# Recognition of a dynein light chain by a minibinder

The target is a dynein light chain from Ochrophyta: MPSMGDDWRMMWGAKVKLPLDMPDDILKDAIDTSREVLDKCHDFEAEGLASAEKIKRHLDEQWDPHWHVVIGRNFGSFVTHETRMFLYFYIGDKAVMMYKAG

The starting binder has 93 residues: SEALREATIYVNEPGAVILVNEDGSEELSFEEIEEFLEFMAGLRGMNSAKVTVVDEDGEEDVFFLARSSPEMLARQLRLVLRSVLEEARRRRQ

The two are predicted to dock like this:
């Protein structure tokens, strides 16, 4: 199955899905911010929503709105062409999907 | 309509949606996931949500969405749910 595998790259401690549609400075900030927020998230079920909102607000503030952030442990990666600046990566066992739309 | 903060979706039966206000929860039932997704796309003022998906084995996955568009919520949730459904079917063989 020649087209079944996804391409991944380790970048700044995150396992990032390729291809990338994002400048490196935004990418690094998104990964670093997500790691910082998630490292402080000790109870994912209780604090995960606040974590997602912190990441989203940071991206809106630094890189202009409107960012969308999804965090979970077990969701598949799929590409949508309706979005701009799409990013999907893992930090540990947490998957983070984010994109700019709207 | 009210801002949706938390929803529970049962993959192997009609979905149950729990609207959690600051002082309680309300339960809505949908016979199909598509009805729920259309309801989500019609909500106003929703910025973020916690979504719990319960598969056929009773296992829970939790997702947190921080967003600014109800229409995009419904589209992203559809993709997440499709992924969860496909994994659950793979486990059952």
């Amino acid at each position: 199955m020649p087209s079944m595998g996804d391409d991944w790259r380790m970048m700044w401690g995150a396992k990032v899905k390729l291809p990338l549609d994002m400048p490196d400075d935004i990418l690094k900030d998104a990964i670093d911010t997500s790691r910082e927020v998630l490292d402080k998230c000790h109870d994912f079920e209780a604090e995960g929503l606040a974590s997602a909102e912190k990441i989203k607000r940071h991206l809106d503030e630094q890189w202009d709105p409107h960012w969308h952030v999804v965090i979970g442990r077990n969701f598949g990666s799929f590409v949508t062409h309706e979005t701009r600046m799409f990013l999907y990566f893992y930090i540990g066992d947490k998957a983070v999907m984010m994109y700019k739309a709207g | 309509s009210e801002a949706l903060r938390e929803a529970t979706i049962y993959v192997n039966e009609p979905g149950a949606v729990i609207l959690v206000n600051e002082d309680g929860s309300e339960e809505l039932s949908f016979e199909e996931i598509e009805e729920f997704l259309e309801f989500m796309a019609g909500l106003r003022g929703m910025n973020s949500a916690k979504v719990t998906v319960v598969d056929e084995d009773g296992e829970e996955d939790v997702f947190f969405l921080a967003r600014s568009s109800p229409e995009m919520l419904a589209r992203q949730l559809r993709l997440v749910l499709r992924s969860v459904l496909e994994e659950a079917r793979r486990r059952r063989q």

The site centres on target strand H66 to G72. On one side lies a target helix bearing F44, E45, G48, L49, A52, E53 and K56; on the other are target F75, F78, E82, M97 and Y99. The binder's fifth strand pairs with the target strand through backbone hydrogen bonds, from binder F64 to target I71 and from binder A66 to target V69, while its second helix reaches target F78, E82 and Y99.

All structures and effects described here are unverified predictions from a model. Replacements are made in the binder, and each variant is compared with the baseline, the best design up to that point.

## 1. V17L/E34A/A41L/Q76A

This variant brings a loss of predicted affinity. Of the original residues, only binder Q76 has a steady partner, target Y99; the others could matter through the binder's fold. The variant cannot be placed reliably on the target, so the cause remains open.

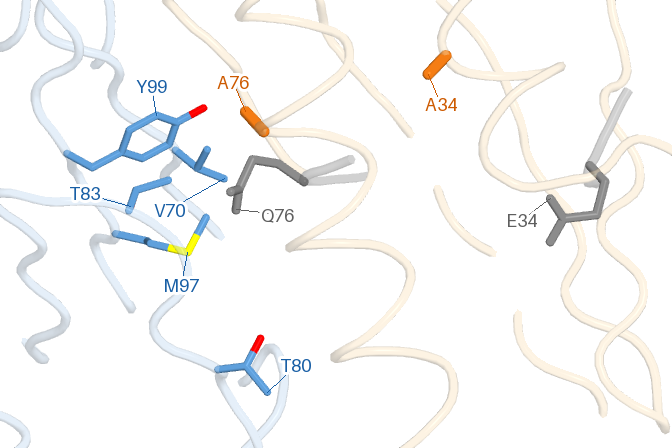
Q76A and E34A with target V70, M97 and Y99; old side chains are gray, new ones orange and target residues blue. Each close-up shows one of several predicted models, with close polar atoms joined by dashes; some don't hold up in repeat predictions, and the text doesn't count them.

## 2. F64I

In terms of predicted binding, F64I is a step backward. Binder F64 rests against target F44, E45, G48 and L49, and with isoleucine no dependable binding mode emerges. Glycine leaves room on a helix surface for a flat ring, and a shorter, branched side chain probably fills that room poorly.

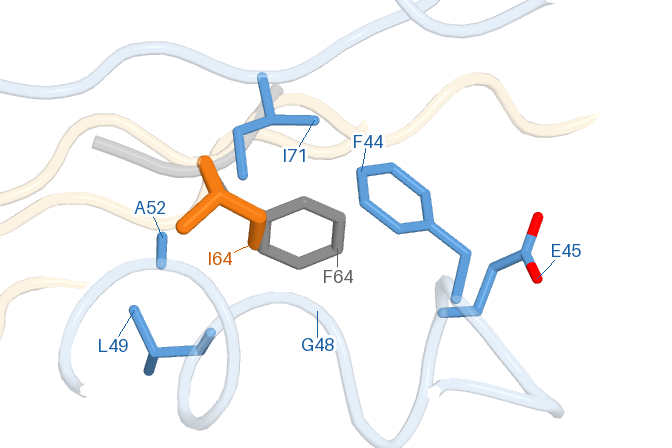
F64I with target F44, E45, G48 and L49.

## 3. R5P/K50F/F64K/R91L

Modelled affinity decreases sharply after these replacements, and the binder's placement becomes uncertain. F64K puts a charge where the ring lay, K50F removes a hydrogen-bond donor to the backbone of target E45, and proline may disturb the binder's first strand. Any of these could contribute.

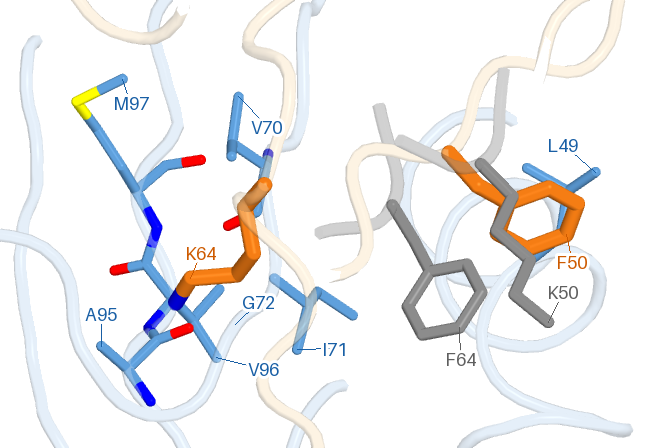
F64K and K50F, laid onto the baseline pose, with target L49, V70 and I71.

## 4. Q76L

With Q76L, the binder is expected to bind about as well as before. Leucine trades glutamine's contact with target Y99 for one with target M97, and binder K50 loses its hydrogen bond to target E45. The amide appears dispensable.

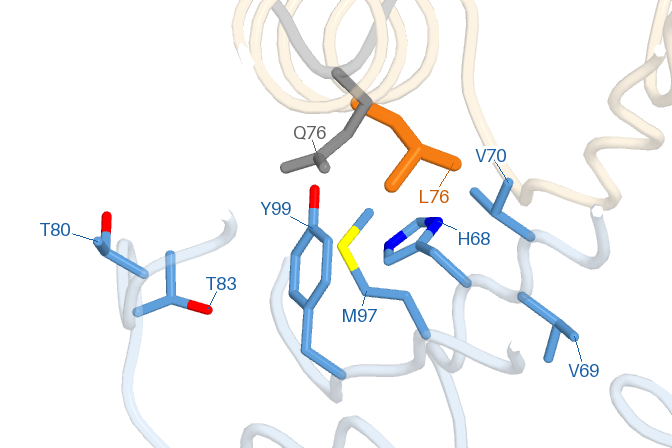
Q76L with target V70, M97 and Y99.

## 5. F64Q/A66S/L79N/V84L

The computed affinity of this variant comes out far behind the baseline. Polar groups replace binder F64 and A66, which face the target helix, and binder L79, which meets target F78. Burying such groups without partners is costly, a plausible explanation, although no trustworthy complex is available to check it.

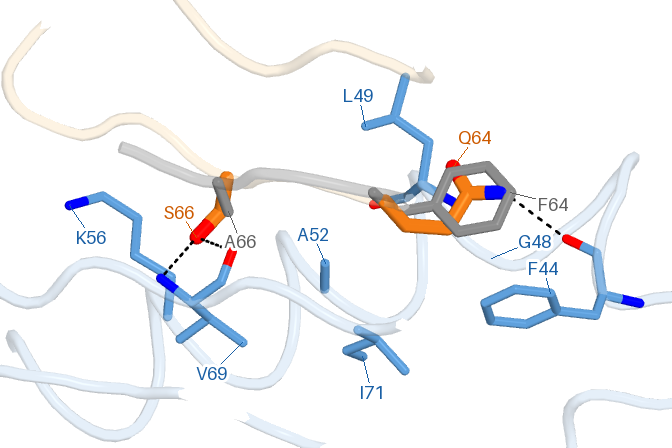
F64Q and A66S with target F44, G48, L49 and A52.

## 6. V84L

The predicted binding outlook for V84L is neutral. Either side chain only grazes target N74, so the added carbon seems to find little to bury. Binder S83 loses its hydrogen bond to the backbone of target G76 at no evident cost.

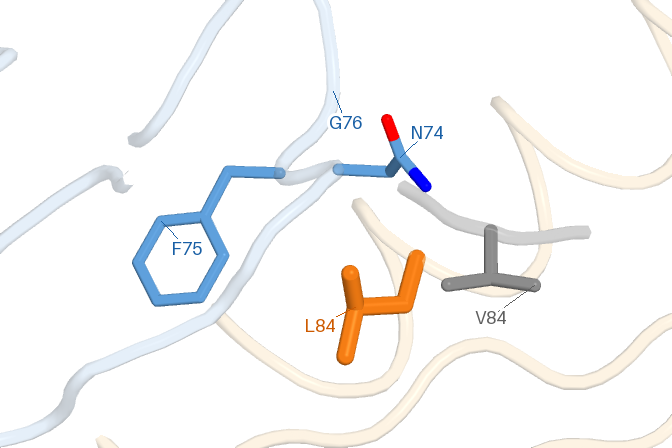
V84L with target N74, F75 and G76.

## 7. R67A

R67A yields a large gain in predicted affinity and becomes the baseline. Arginine in this binder loop lies against target H68, whereas alanine only brushes target H68 and K56. The contacts alone do not explain the gain; removing a bulky positive group near target K56 may relieve crowding or repulsion.

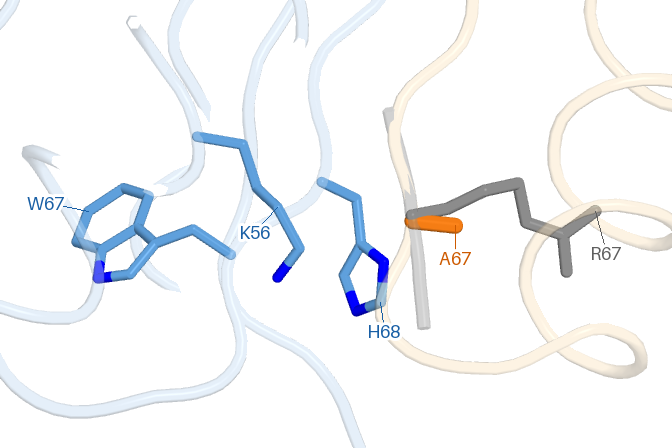
R67A with target K56, W67 and H68.

## 8. N21D

For modelled binding, N21D is neither a gain nor a loss. Neither residue in this loop engages the target steadily. Shifts elsewhere seem to balance: binder S68 gains a hydrogen bond to target H68, for example, while binder R5 loses a salt bridge to target E53.

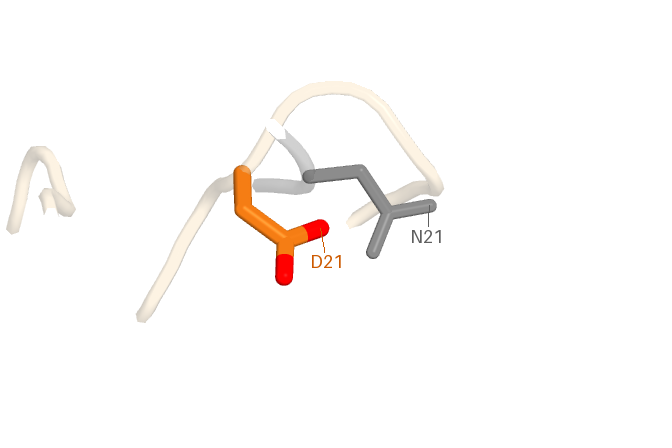
N21D, with the old binder laid onto the new pose and no target residue near enough to draw.

## 9. R5Y/A66V/A67L

Predicted affinity decreases relative to the baseline. Binder V66 keeps alanine's contacts with target A52, E53 and K56, and binder L67 reaches target H68. However, target E53 loses its salt bridge to binder R5 and its hydrogen bond to binder S48, and the added bulk apparently does not compensate.

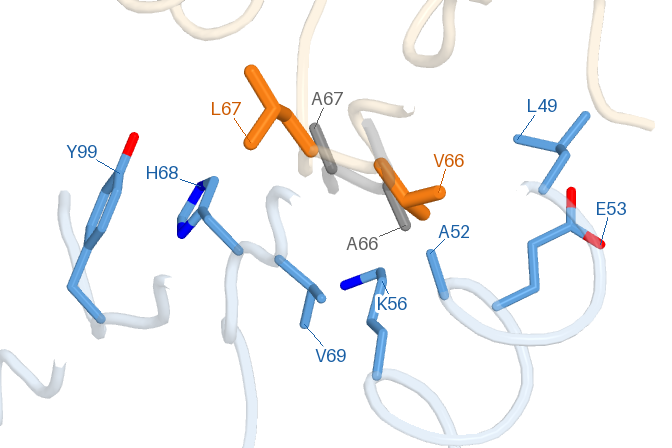
A66V and A67L with target A52, E53, K56 and H68.

## 10. Q76I

As for Q76I, expected binding ends up about where it was. Baseline Q76 touches target V70 and hydrogen-bonds to the backbone of target V69; isoleucine leans instead on target H68 and Y99. Nonpolar packing may offset the lost bond.

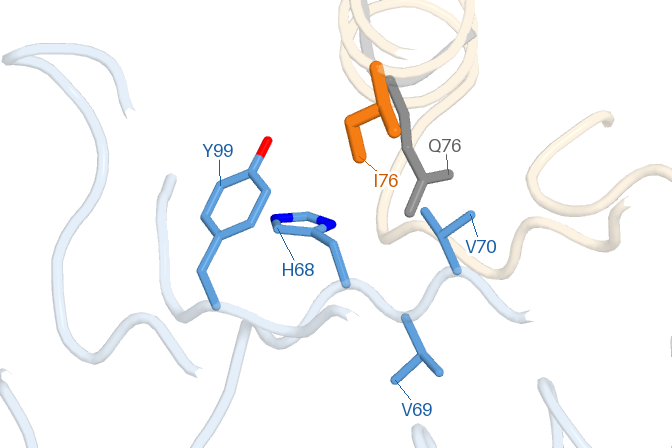
Q76I with target H68, V69, V70 and Y99.

## 11. A49T/K50Y/A66Q/A67I

Set against the baseline, this variant falls far behind in predicted affinity. Binder Q66 preserves the strand pairing and extends to target L49, while binder I67 meets target H68. Binder Y50 lacks lysine's hydrogen bond to target E45, and target E53 again loses binder R5 and S48. Larger residues at binder positions 66 and 67 may displace those partners.

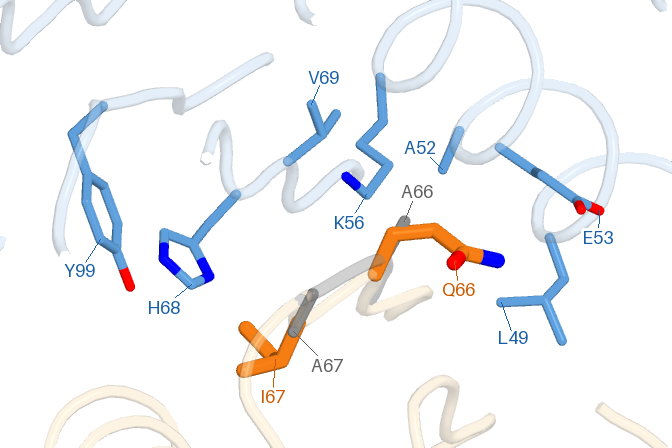
A66Q and A67I with target L49, E53, K56 and H68.

## 12. R5S/A49R/Q76M/L79K

The modelled binding outlook here is neutral. Binder M76 spreads over target H68, V69, V70 and Y99, and binder K79 adds target T80 to leucine's contact with target F78. The extra packing may be cancelled by lost salt bridges, from binder R5 to target E53 and from binder R75 to target E82.

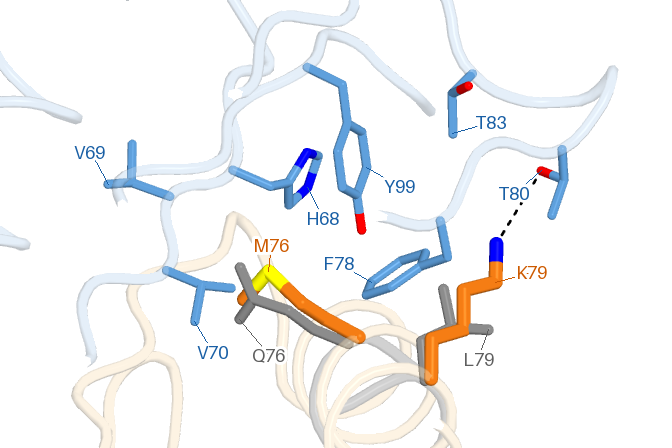
Q76M and L79K with target H68, F78, T80 and Y99.

## 13. A66W

A66W leads to a loss of predicted affinity. Tryptophan retains alanine's contacts and adds target L49, but target E53 parts from binder R5 and S48. This single replacement strengthens the inference that bulk here disrupts neighbouring polar interactions.

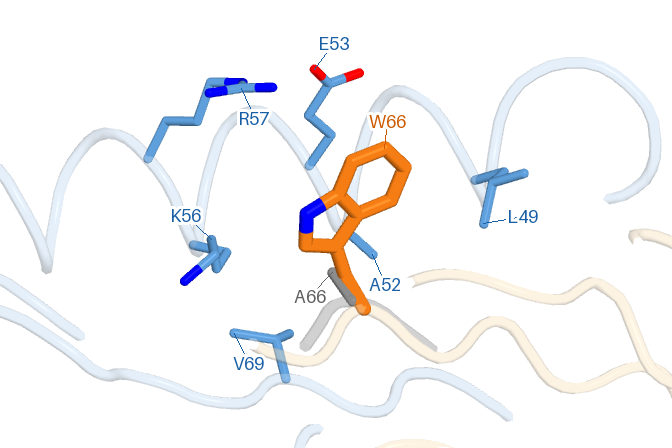
A66W with target L49, A52, E53 and K56.

## 14. A49L/Q76A/L79R

In computed binding, this variant is an improvement, and all three replacements enter the baseline. Where leucine met target F78, binder R79 lies against target Y99 and takes over from binder R75 in pairing with target E82. Binder A76 gives up the hydrogen bond to target V69, perhaps making room for the arginine. Binder L49 remains peripheral, and binder K50 gains a salt bridge to target E45. The individual contributions cannot be separated.

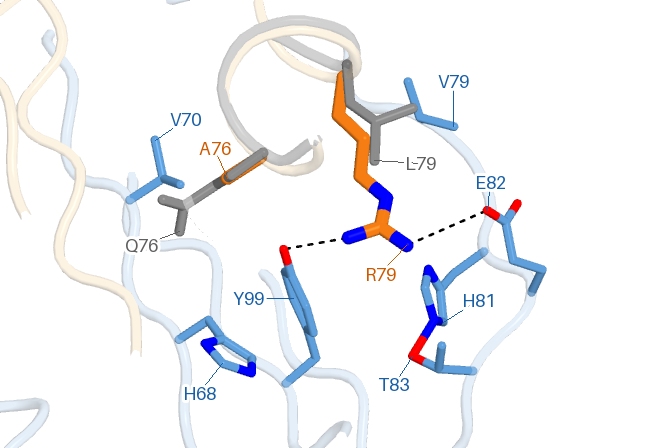
L79R and Q76A with target V70, E82 and Y99.

## 15. R5K/V62Y/F63H/S68P

Predicted affinity is maintained. Binder Y62 gains a hydrogen bond to target E45, and binder H63 stays against target F75. Binder P68 rests on target H66, W67 and H68 but forfeits serine's hydrogen bonds, while binder K5 drops the salt bridge to target E53. The exchanges appear to cancel.

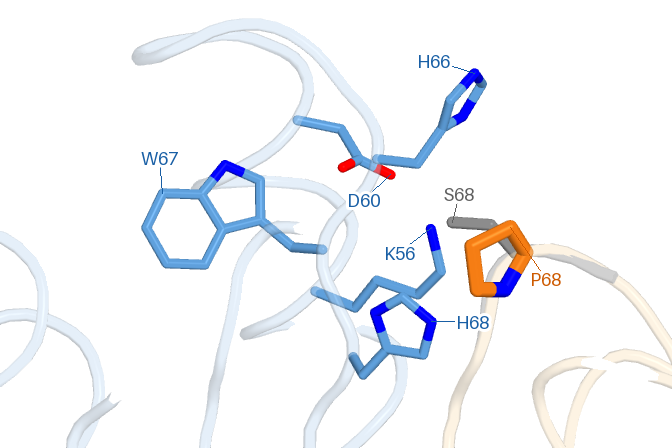
S68P with target K56, H66, W67 and H68.

## 16. F63W/S68N/M72I/R79A

With these replacements, the binder is predicted to bind far worse. Binder A79 touches target F78 but cannot pair with target E82. Binder N68 exchanges hydrogen bonds to target K56 and W67 for one to target H66, and binder I72 loses target A101. Binder W63 adds target V70. The missing arginine is a plausible cause, though it is not isolated.

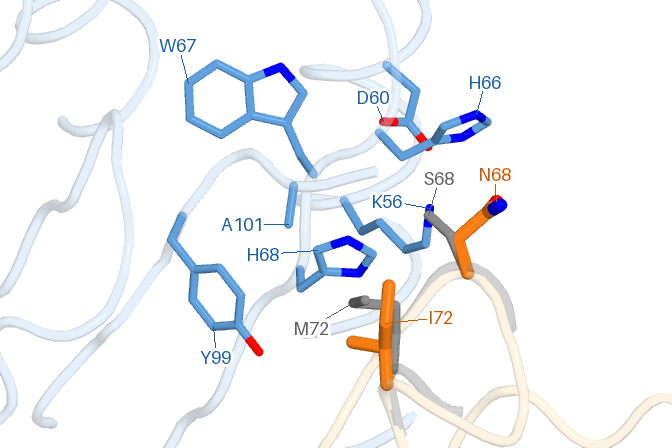
S68N and M72I with target K56, H66, H68 and A101.

## 17. R5V/F63Y/M72D

This variant comes out even with the baseline in modelled affinity. Binder Y63 stays on target F75 and adds a hydrogen bond to the backbone of target N74. That may compensate for binder V5 losing target E53 and binder D72 losing target A101.

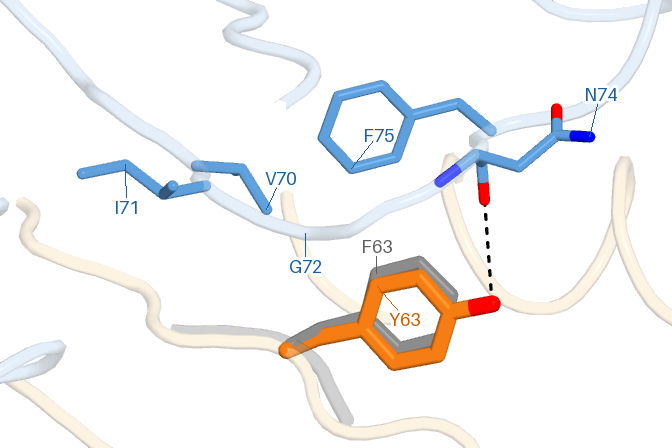
F63Y with target G72, N74 and F75.

## 18. N21D/V62I/L65F/M72A

The predicted binding outlook is positive, and this variant becomes the baseline. Binder I62 sits more firmly on target E45, binder F65 replaces leucine against target V70, and binder A72 keeps target H68. Binder V80 and V84 now meet target F75, with V80 also reaching target M97, which suggests a better-seated helix. N21D was neutral alone, so the other three probably account for the gain, in unknown shares.

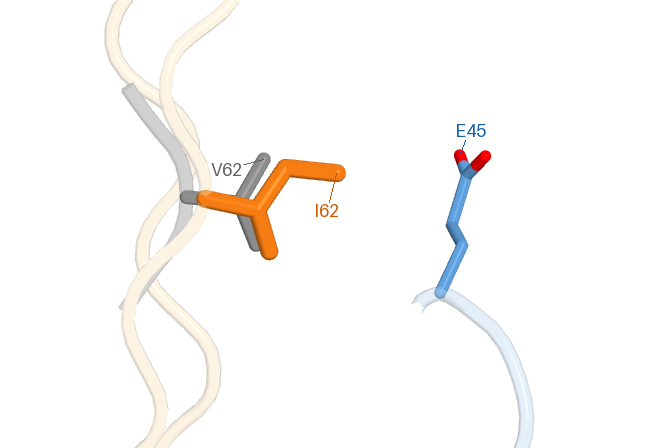
V62I with target E45.

## 19. P14S

P14S gives parity in predicted affinity and is not kept. Neither proline nor serine makes lasting contact with the target, consistent with a loop position outside the interface.

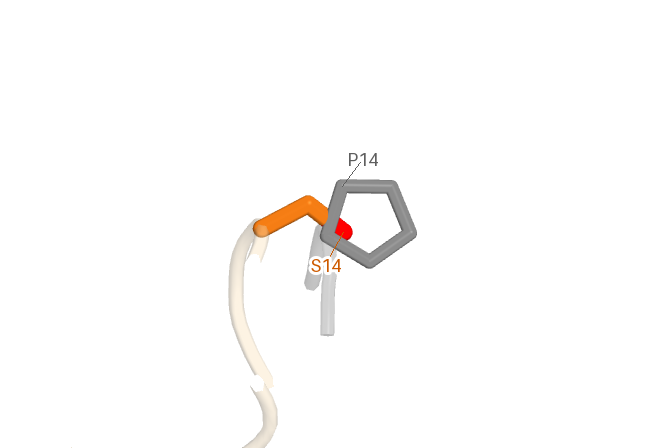
P14S, with no target residue near enough to draw.

## What the target asks of a binder

The best design is variant 18, which carries N21D/A49L/V62I/L65F/R67A/M72A/Q76A/L79R and is predicted to bind far better than the start, with a confidently modelled interface.

Its sequence is: SEALREATIYVNEPGAVILVDEDGSEELSFEEIEEFLEFMAGLRGMNSLKVTVVDEDGEEDIFFFAASSPEALARALRRVLRSVLEEARRRRQ

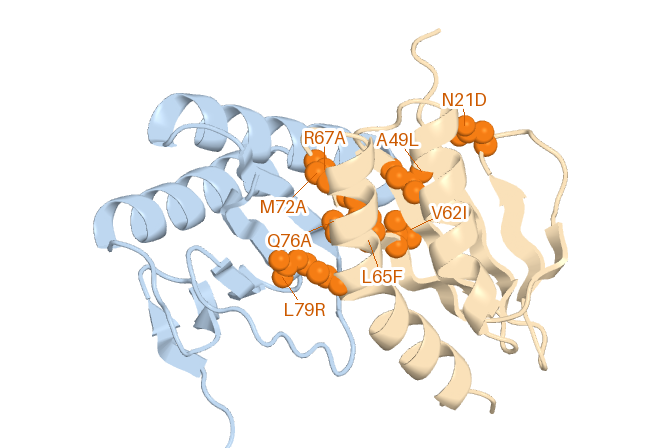
The final complex, with the target pale blue, the binder pale orange and side chains that differ from the start as orange spheres.

The predictions favor a binder strand paired with target V69 and I71, presenting phenylalanine at position 64 over target G48 and alanine at position 66 against target A52. Alanine is also favored at binder position 67, the only replacement to give a large gain by itself. On the strand's other face, aromatic residues at binder positions 63 and 65 cover target F75 and V70.

In the binder's second helix, the favored combination places arginine at position 79 beside target E82 and Y99, alanines at binder positions 72 and 76, and binder V80 and V84 against target F75. This evidence comes from grouped replacements, and binder position 76 accepts several side chains. Binder S48, K50 and S68 supply surrounding hydrogen bonds, some of which can be traded away.

The predictions argue against removing the ring of binder F64, enlarging binder A66 and, less certainly, enlarging binder A67 or trimming binder R79. Added contact is a poor guide here when it displaces existing polar partners.